# Nanobody design against a bacterial DUF503 domain-containing protein

Target sequence: MVVASQTWELSLHGCASLKQKRSVIRSLRDRLRSKFNVSVAETGLQDVHARALLTIAVVSSDGRLVQSVLDKADRLVEEHGVATIVRVDREVY

Starting nanobody, numbered sequentially rather than by an antibody scheme: QVQLQESGGGLVQAGGSLRLSCAVSGITISEAYMYWYRQAPGKQRELVAIIFIDGDTYYADSAKGRFTISRDNTKNTVYLQMDNLKPEDTAVYYCNAFLGTYDYWGQGTQVTVSS

In silico complex, binder last:
Amino acid sequence: MVVASQTWELSLHGCASLKQKRSVIRSLRDRLRSKFNVSVAETGLQDVHARALLTIAVVSSDGRLVQSVLDKADRLVEEHGVATIVRVDREVY
Amino acid sequence: QVQLQESGGGLVQAGGSLRLSCAVSGITISEAYMYWYRQAPGKQRELVAIIFIDGDTYYADSAKGRFTISRDNTKNTVYLQMDNLKPEDTAVYYCNAFLGTYDYWGQGTQVTVSS
Repeated sequence: MVVASQTWELSLHGCASLKQKRSVIRSLRDRLRSKFNVSVAETGLQDVHARALLTIAVVSSDGRLVQSVLDKADRLVEEHGVATIVRVDREVY
Repeated sequence: QVQLQESGGGLVQAGGSLRLSCAVSGITISEAYMYWYRQAPGKQRELVAIIFIDGDTYYADSAKGRFTISRDNTKNTVYLQMDNLKPEDTAVYYCNAFLGTYDYWGQGTQVTVSS
């Protein structure tokens, strides 16, 4: 059994308010949850409209499948286009 | 069964305006996240604008103040009004809908802005 998480630190240049940030992050989160069998949460910087920490978690018996999901999720975040990825932290347990 | 059909692209001089349309069938646009993306030759596709389910909007920095996304729910159509066009706006513009588990794309419409 492999459990992994991936956290993106995101820069949200286009967001002018926390309300707009919530809408943008929700749209990204909903797409991640729909495309992948992952849990998704904003895990930090909730009070900063220009930044976000977004975390996914995945579990599988196949470590290569876990890596594939994390790599594809990274591309989805990049291609969604609401944010610039500042940093990516991957943890395997 | 779900179809997104963009129209309204073309050749325009710098400083000009165009209105893009995305006619949608098979889903109800007021229940979906609706996006405009664009892709210039040799560049990655980039987000231009979003209209959220509640009707709120988002614009990329390159589009703010010049572009307006809107929708007409009775025609099931999303629009992108593009004003004060610049040569760097030259791209193929794509309509994208996200609803439930599904991600739908149009074929794109070319916008060319001449100097």

All structures and binding changes here are computed from predicted interfaces, not measured.

## CDR2 and CDR3

What happens if the binder's tyrosine 58 goes to valine and phenylalanine 98 to tyrosine? The variant is predicted to bind much worse. Tyr58 in CDR2 lay against the target's Gly14, Gln20 and Val24, and Phe98 in CDR3 against its Arg31 and Ser34. One edit removes a ring and the other adds a hydroxyl, but without a reliable pose their effects cannot be separated.

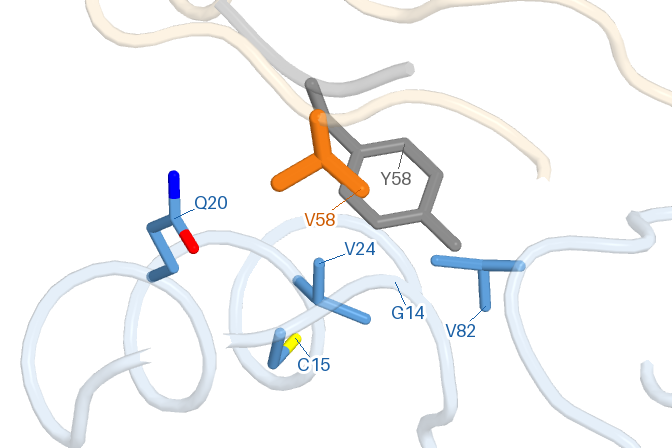
Tyrosine 58 to valine near target Gly14, Gln20 and Val24, with the old side chain gray, the new one orange and the target blue. Here and below, any dashes link polar atoms that lie close in one sampled model; the description keeps to bonds found in a majority of the models.

What about phenylalanine 98 to leucine alone? The modelled interaction gets stronger, and this becomes the running best. Leu98 keeps the contact with target Arg31 and trades Ser34 for Asp30. A smaller, flexible hydrocarbon may fit better along this helix. The gain comes despite losses elsewhere: binder Tyr35 and Lys64 give up hydrogen bonds to target His80 and the Gly14 backbone, and binder Leu47 leaves target Val82.

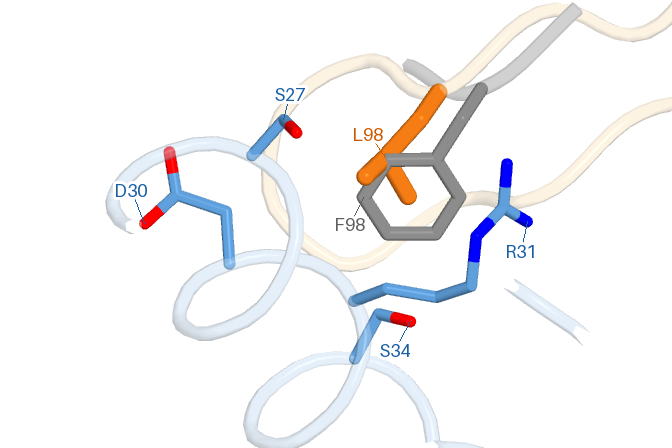
Phenylalanine 98 to leucine beside target Asp30, Arg31 and Ser34.

How does leucine 98 to valine fare? By the model, it is far less likely to bind, so leucine stays. No dependable pose emerges. Valine is shorter and branches next to the backbone, so it may lack leucine's reach toward target Asp30 and Arg31.

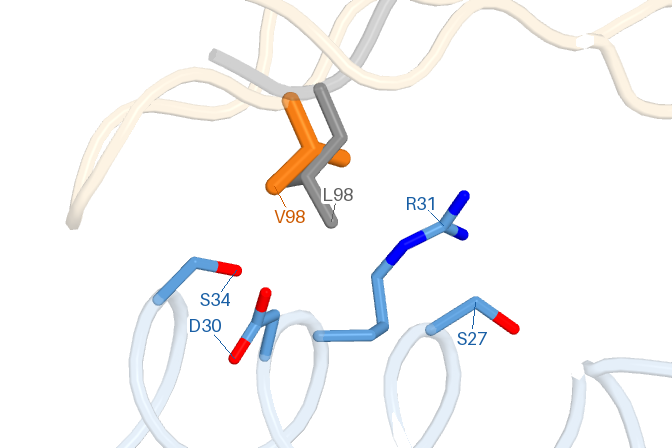
Leucine 98 to valine beside target Asp30 and Arg31.

What follows from isoleucine 50 to leucine together with glycine 100 to tyrosine? This is expected to be a much weaker binder. Before and after, binder position 50 only grazes target Val82, and position 100 only grazes Asp30. Binder Tyr58 loses target Val24, but Tyr58 and Tyr35 gain hydrogen bonds to the Val82 backbone and His80, respectively. These contacts do not explain so large a drop.

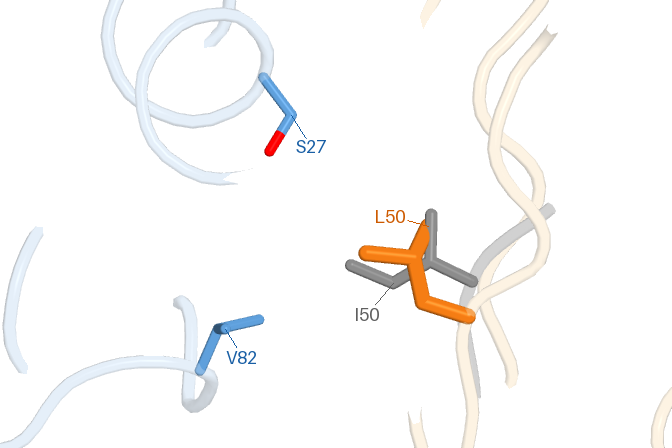
Isoleucine 50 to leucine near target Ser27 and Val82.

## Tyr33 and the neighbouring loops

How does the binder respond to tyrosine 33 to asparagine plus aspartate 103 to tyrosine? The modelled interaction gets far weaker. Tyr33 in CDR1 rested on target Ser27 and Asp30, hydrogen bonding to the latter, while Asp103 in CDR3 formed salt bridges with target Arg31 and Lys35. The variant has no trustworthy pose, and losing either the ring or the negative charge could be responsible.

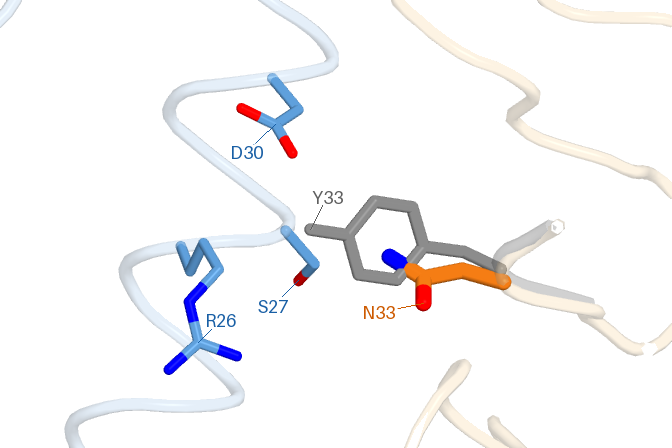
Tyrosine 33 to asparagine, overlaid on the earlier pose, with target Arg26, Ser27 and Asp30.

And tyrosine 33 to tryptophan with leucine 98 to glycine? Binding is predicted to be much worse, and the binder cannot be placed with confidence. Tryptophan is bulkier and lacks tyrosine's hydroxyl, while glycine removes the side chain that covered target Asp30 and Arg31. Both edits affect the area around Asp30, so neither can be singled out.

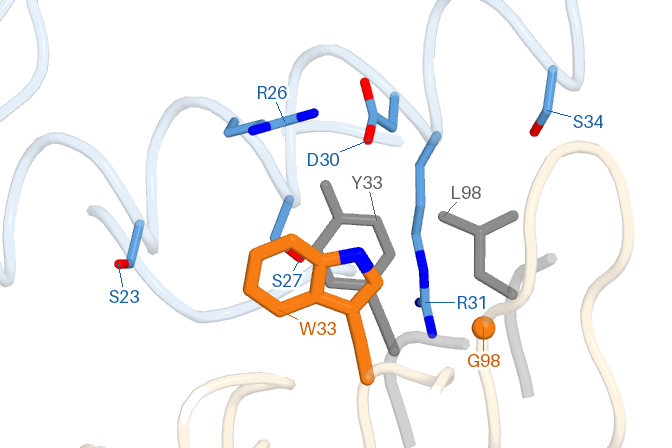
Tyrosine 33 to tryptophan and leucine 98 to glycine around target Ser27, Asp30 and Arg31.

What do leucine 99 to isoleucine and threonine 101 to arginine do? Together they give what is expected to be a stronger binder, and both join Leu98 in the running best. Position 99 makes no lasting target contact in either form. Thr101 lay against target Ser34, whereas Arg101 hydrogen bonds to the backbone of target Arg33. Arginine's long, hydrogen-donating side chain suits an exposed backbone carbonyl. That bond may help, but Ile99 could also matter by shaping CDR3.

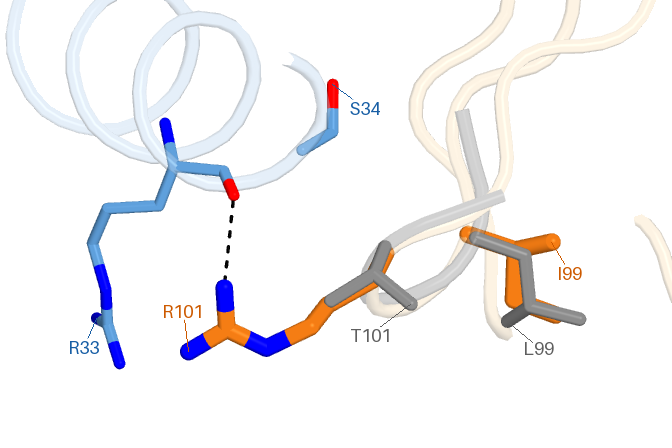
Threonine 101 to arginine and leucine 99 to isoleucine, with target Arg33 and Ser34.

What comes of tyrosine 33 to serine alongside isoleucine 50 to arginine? The model makes this variant far less likely to bind and finds no convincing pose. Serine keeps a hydroxyl but probably cannot reach target Asp30 as Tyr33 did. Arginine puts a large, charged group where Ile50 just brushed the nonpolar target Val82. Either edit could be costly.

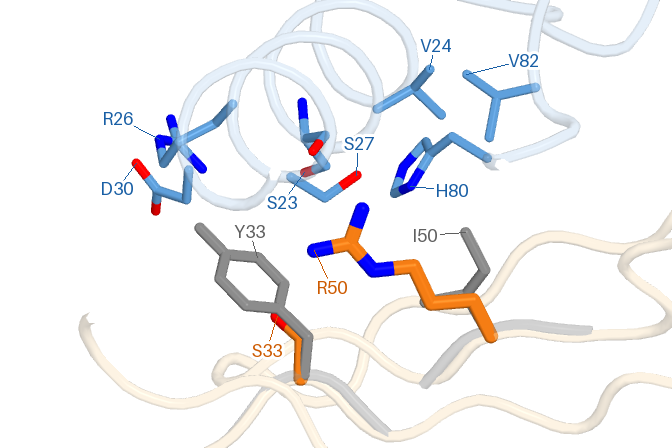
Isoleucine 50 to arginine and tyrosine 33 to serine, overlaid on the earlier pose, with target Ser27, Asp30 and Val82.

## The side chains facing target Arg31

What is the effect of tyrosine 35 to leucine? The variant is predicted to bind far worse. The ring of binder Tyr35 sat against target Arg31 and His80, while leucine holds no steady contact. Binder Tyr58 also loses target Gln20. A broad, flat ring seems better suited to lying against arginine and histidine than a short, branched chain.

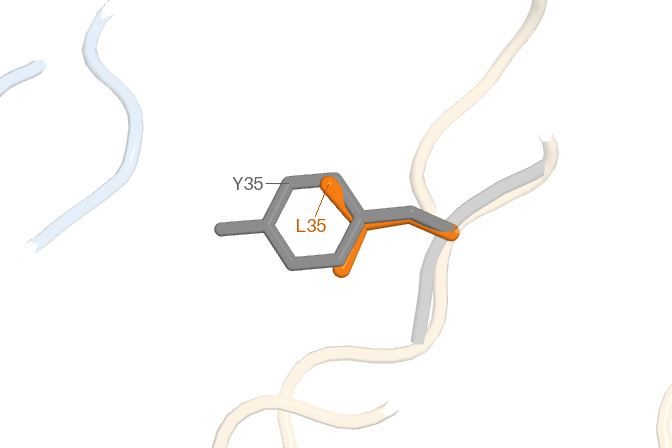
Tyrosine 35 to leucine, with the old binder overlaid on the new pose and no target residue drawn.

Where does aspartate 103 to glycine lead? The modelled interaction becomes much weaker, with no reliable pose. Asp103 paired with target Arg31 and Lys35 and also rested against Lys35. This lone edit suggests that an acidic side chain matters opposite these positive charges, although glycine may also loosen the loop.

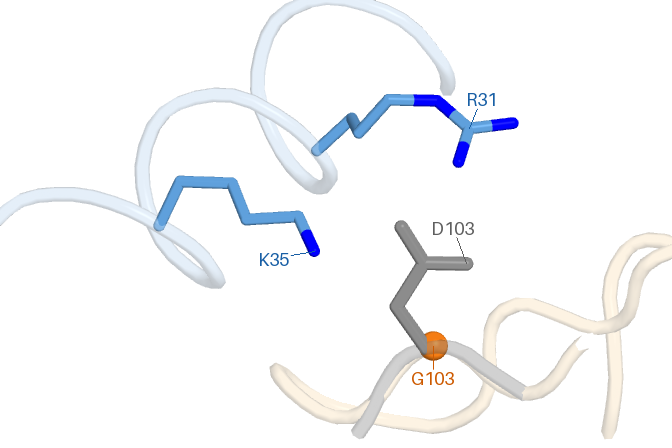
Aspartate 103 to glycine, overlaid on the earlier pose, with target Arg31 and Lys35.

## Aromatic positions across the interface

How do tyrosine 58 to arginine and leucine 98 to phenylalanine perform? Expect a much weaker binder, according to the model, which offers no dependable pose. In the running best, Tyr58 covers target Gly14, Gln20, Val24 and Val82, an uncharged patch that probably suits arginine poorly. Phenylalanine at 98 has already compared unfavourably with leucine, so both edits may contribute.

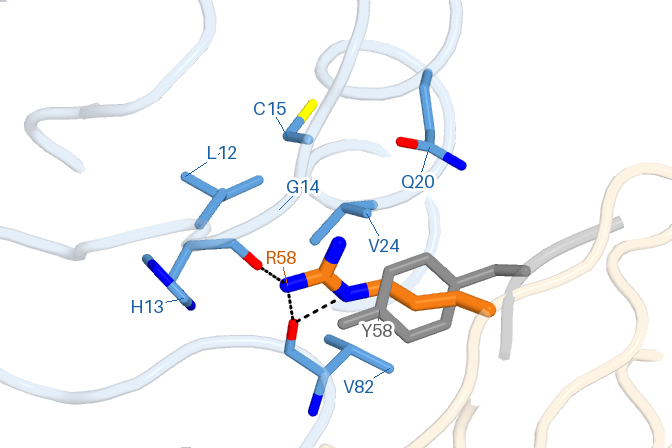
Tyrosine 58 to arginine among target Gly14, Gln20, Val24 and Val82.

What does tyrosine 58 to valine do on its own? It is predicted to bind much worse. Val58 still meets target Gln20, Val24 and Val82, but not Gly14. Binder Leu47 gains contact with target His80 and Val82, while binder Tyr35 and Tyr37 lose His80, including Tyr37's hydrogen bond to its backbone. The large ring at 58 may therefore help seat the rest of the interface.

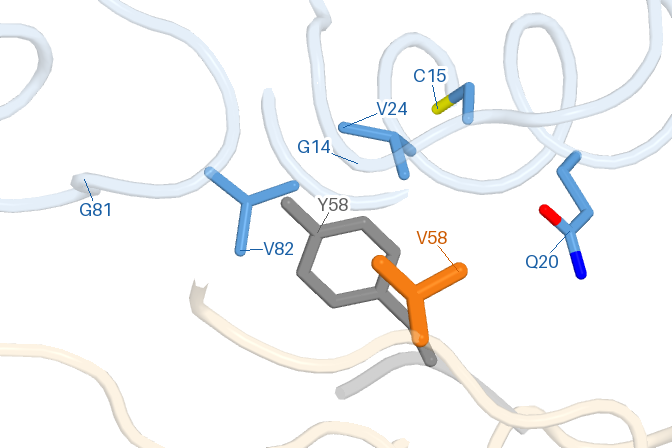
Tyrosine 58 to valine among target Gly14, Gln20, Val24 and Val82.

What about tyrosine 35 to histidine? The modelled interaction weakens, though less than with leucine. His35 hydrogen bonds to target Arg31 but no longer packs against it or His80. The smaller, polar ring appears to make up only partly for tyrosine's broad surface, and Tyr35 stays.

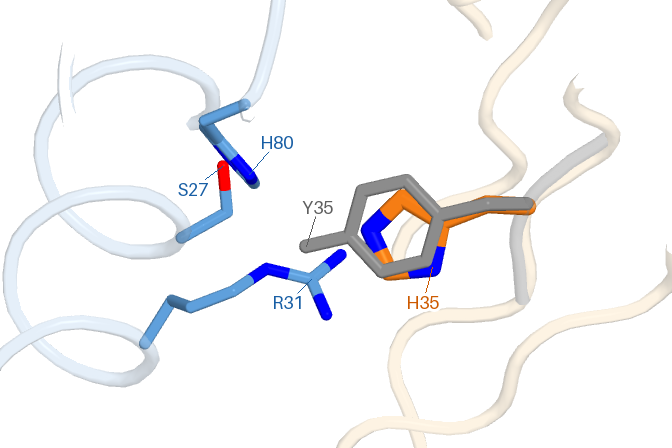
Tyrosine 35 to histidine near target Arg31 and His80.

How does phenylalanine 52 to tryptophan compare? It is far less likely to bind, by the model. Phe52 in CDR2 lay along the target helix at Ser23, Val24 and Ser27. Tryptophan may be too bulky for that spot, though no firm pose is available to show a clash.

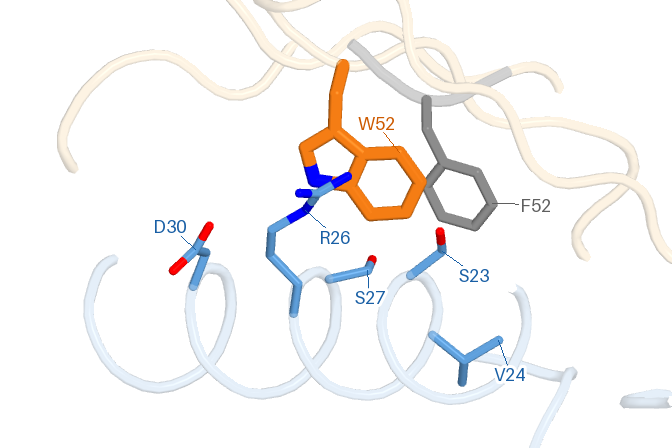
Phenylalanine 52 to tryptophan beside target Ser23, Val24 and Ser27.

What happens with tyrosine 58 to serine? This variant is expected to be a far weaker binder, and its placement is uncertain. Serine offers a hydroxyl but little surface for target Gly14, Gln20, Val24 and Val82. As with valine, the missing ring is the likely cause.

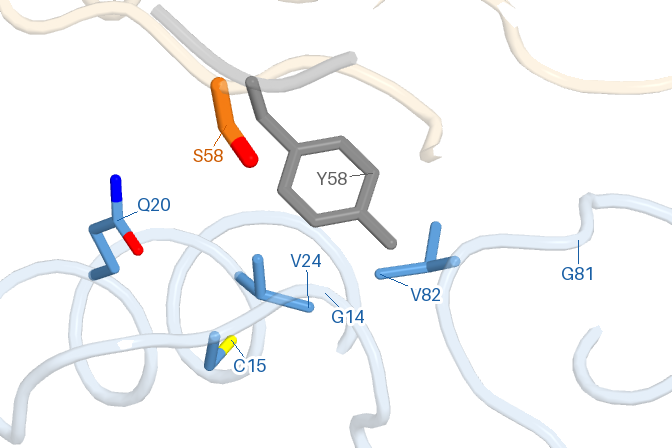
Tyrosine 58 to serine near target Gly14, Gln20, Val24 and Val82.

And tyrosine 33 to phenylalanine with tyrosine 58 to threonine? The pair is predicted to bind much worse. Phe33 rests on target Arg26 and Ser27 and, lacking the hydroxyl, loses the bond to Asp30. Thr58 replaces broad packing with a hydrogen bond to target Gln20, and binder Tyr37 stops packing against target His80. New contacts from binder Tyr35, Ile50 and Arg101 to target His80, Val82 and Arg33, respectively, apparently fail to compensate. The loss cannot be divided between the edits.

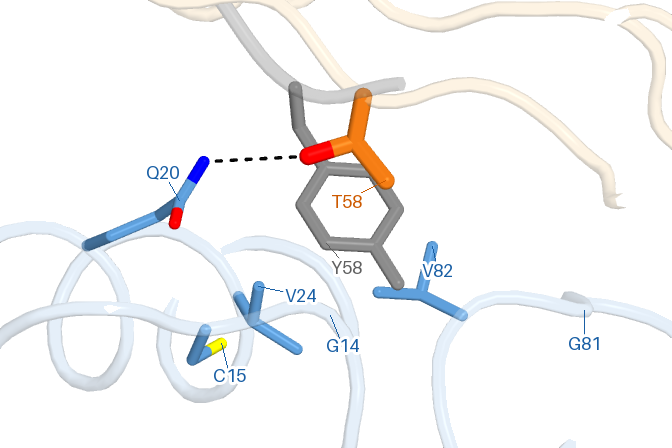
Tyrosine 58 to threonine near target Gly14, Gln20, Val24 and Val82.

## What the target wants

The best design carries phenylalanine 98 to leucine, leucine 99 to isoleucine and threonine 101 to arginine. It is predicted to bind far better than the start, with moderate confidence in its modelled interface.

Final sequence: QVQLQESGGGLVQAGGSLRLSCAVSGITISEAYMYWYRQAPGKQRELVAIIFIDGDTYYADSAKGRFTISRDNTKNTVYLQMDNLKPEDTAVYYCNALIGRYDYWGQGTQVTVSS

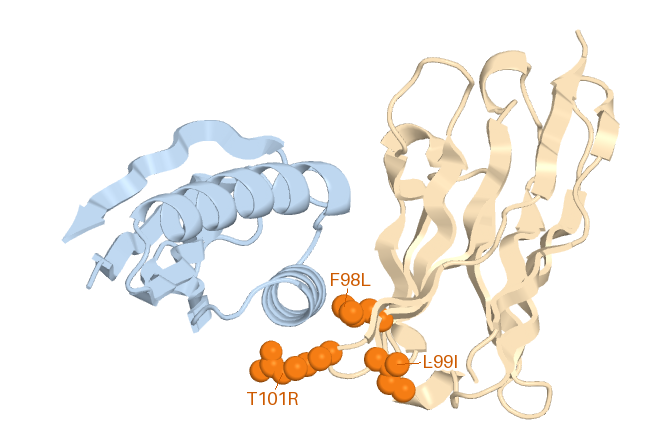
The final complex, with the target pale blue, the binder pale orange and the changed side chains as orange spheres.

The predictions favor aromatic binder residues along the target's helices and adjoining loops: Tyr35 against Arg31 and His80, Phe52 against Ser23, Val24 and Ser27, and Tyr58 over Gly14, Gln20, Val24 and Val82. Binder Tyr33, with its hydroxyl on target Asp30, also looks worth keeping, though it was only edited in pairs.

In CDR3 they favor leucine at 98, an acid at 103 facing target Arg31 and Lys35, and Ile99 with Arg101, which reaches the target's Arg33 backbone. Contacts from unedited positions complete the interface, including binder Asp54 and Asp56 with target Lys19, Asn96 with target Arg31, and Tyr37 with target His80.

The predictions argue against shrinking the rings at 35 or 58, enlarging the one at 52, shortening Leu98 or removing the charge at 103.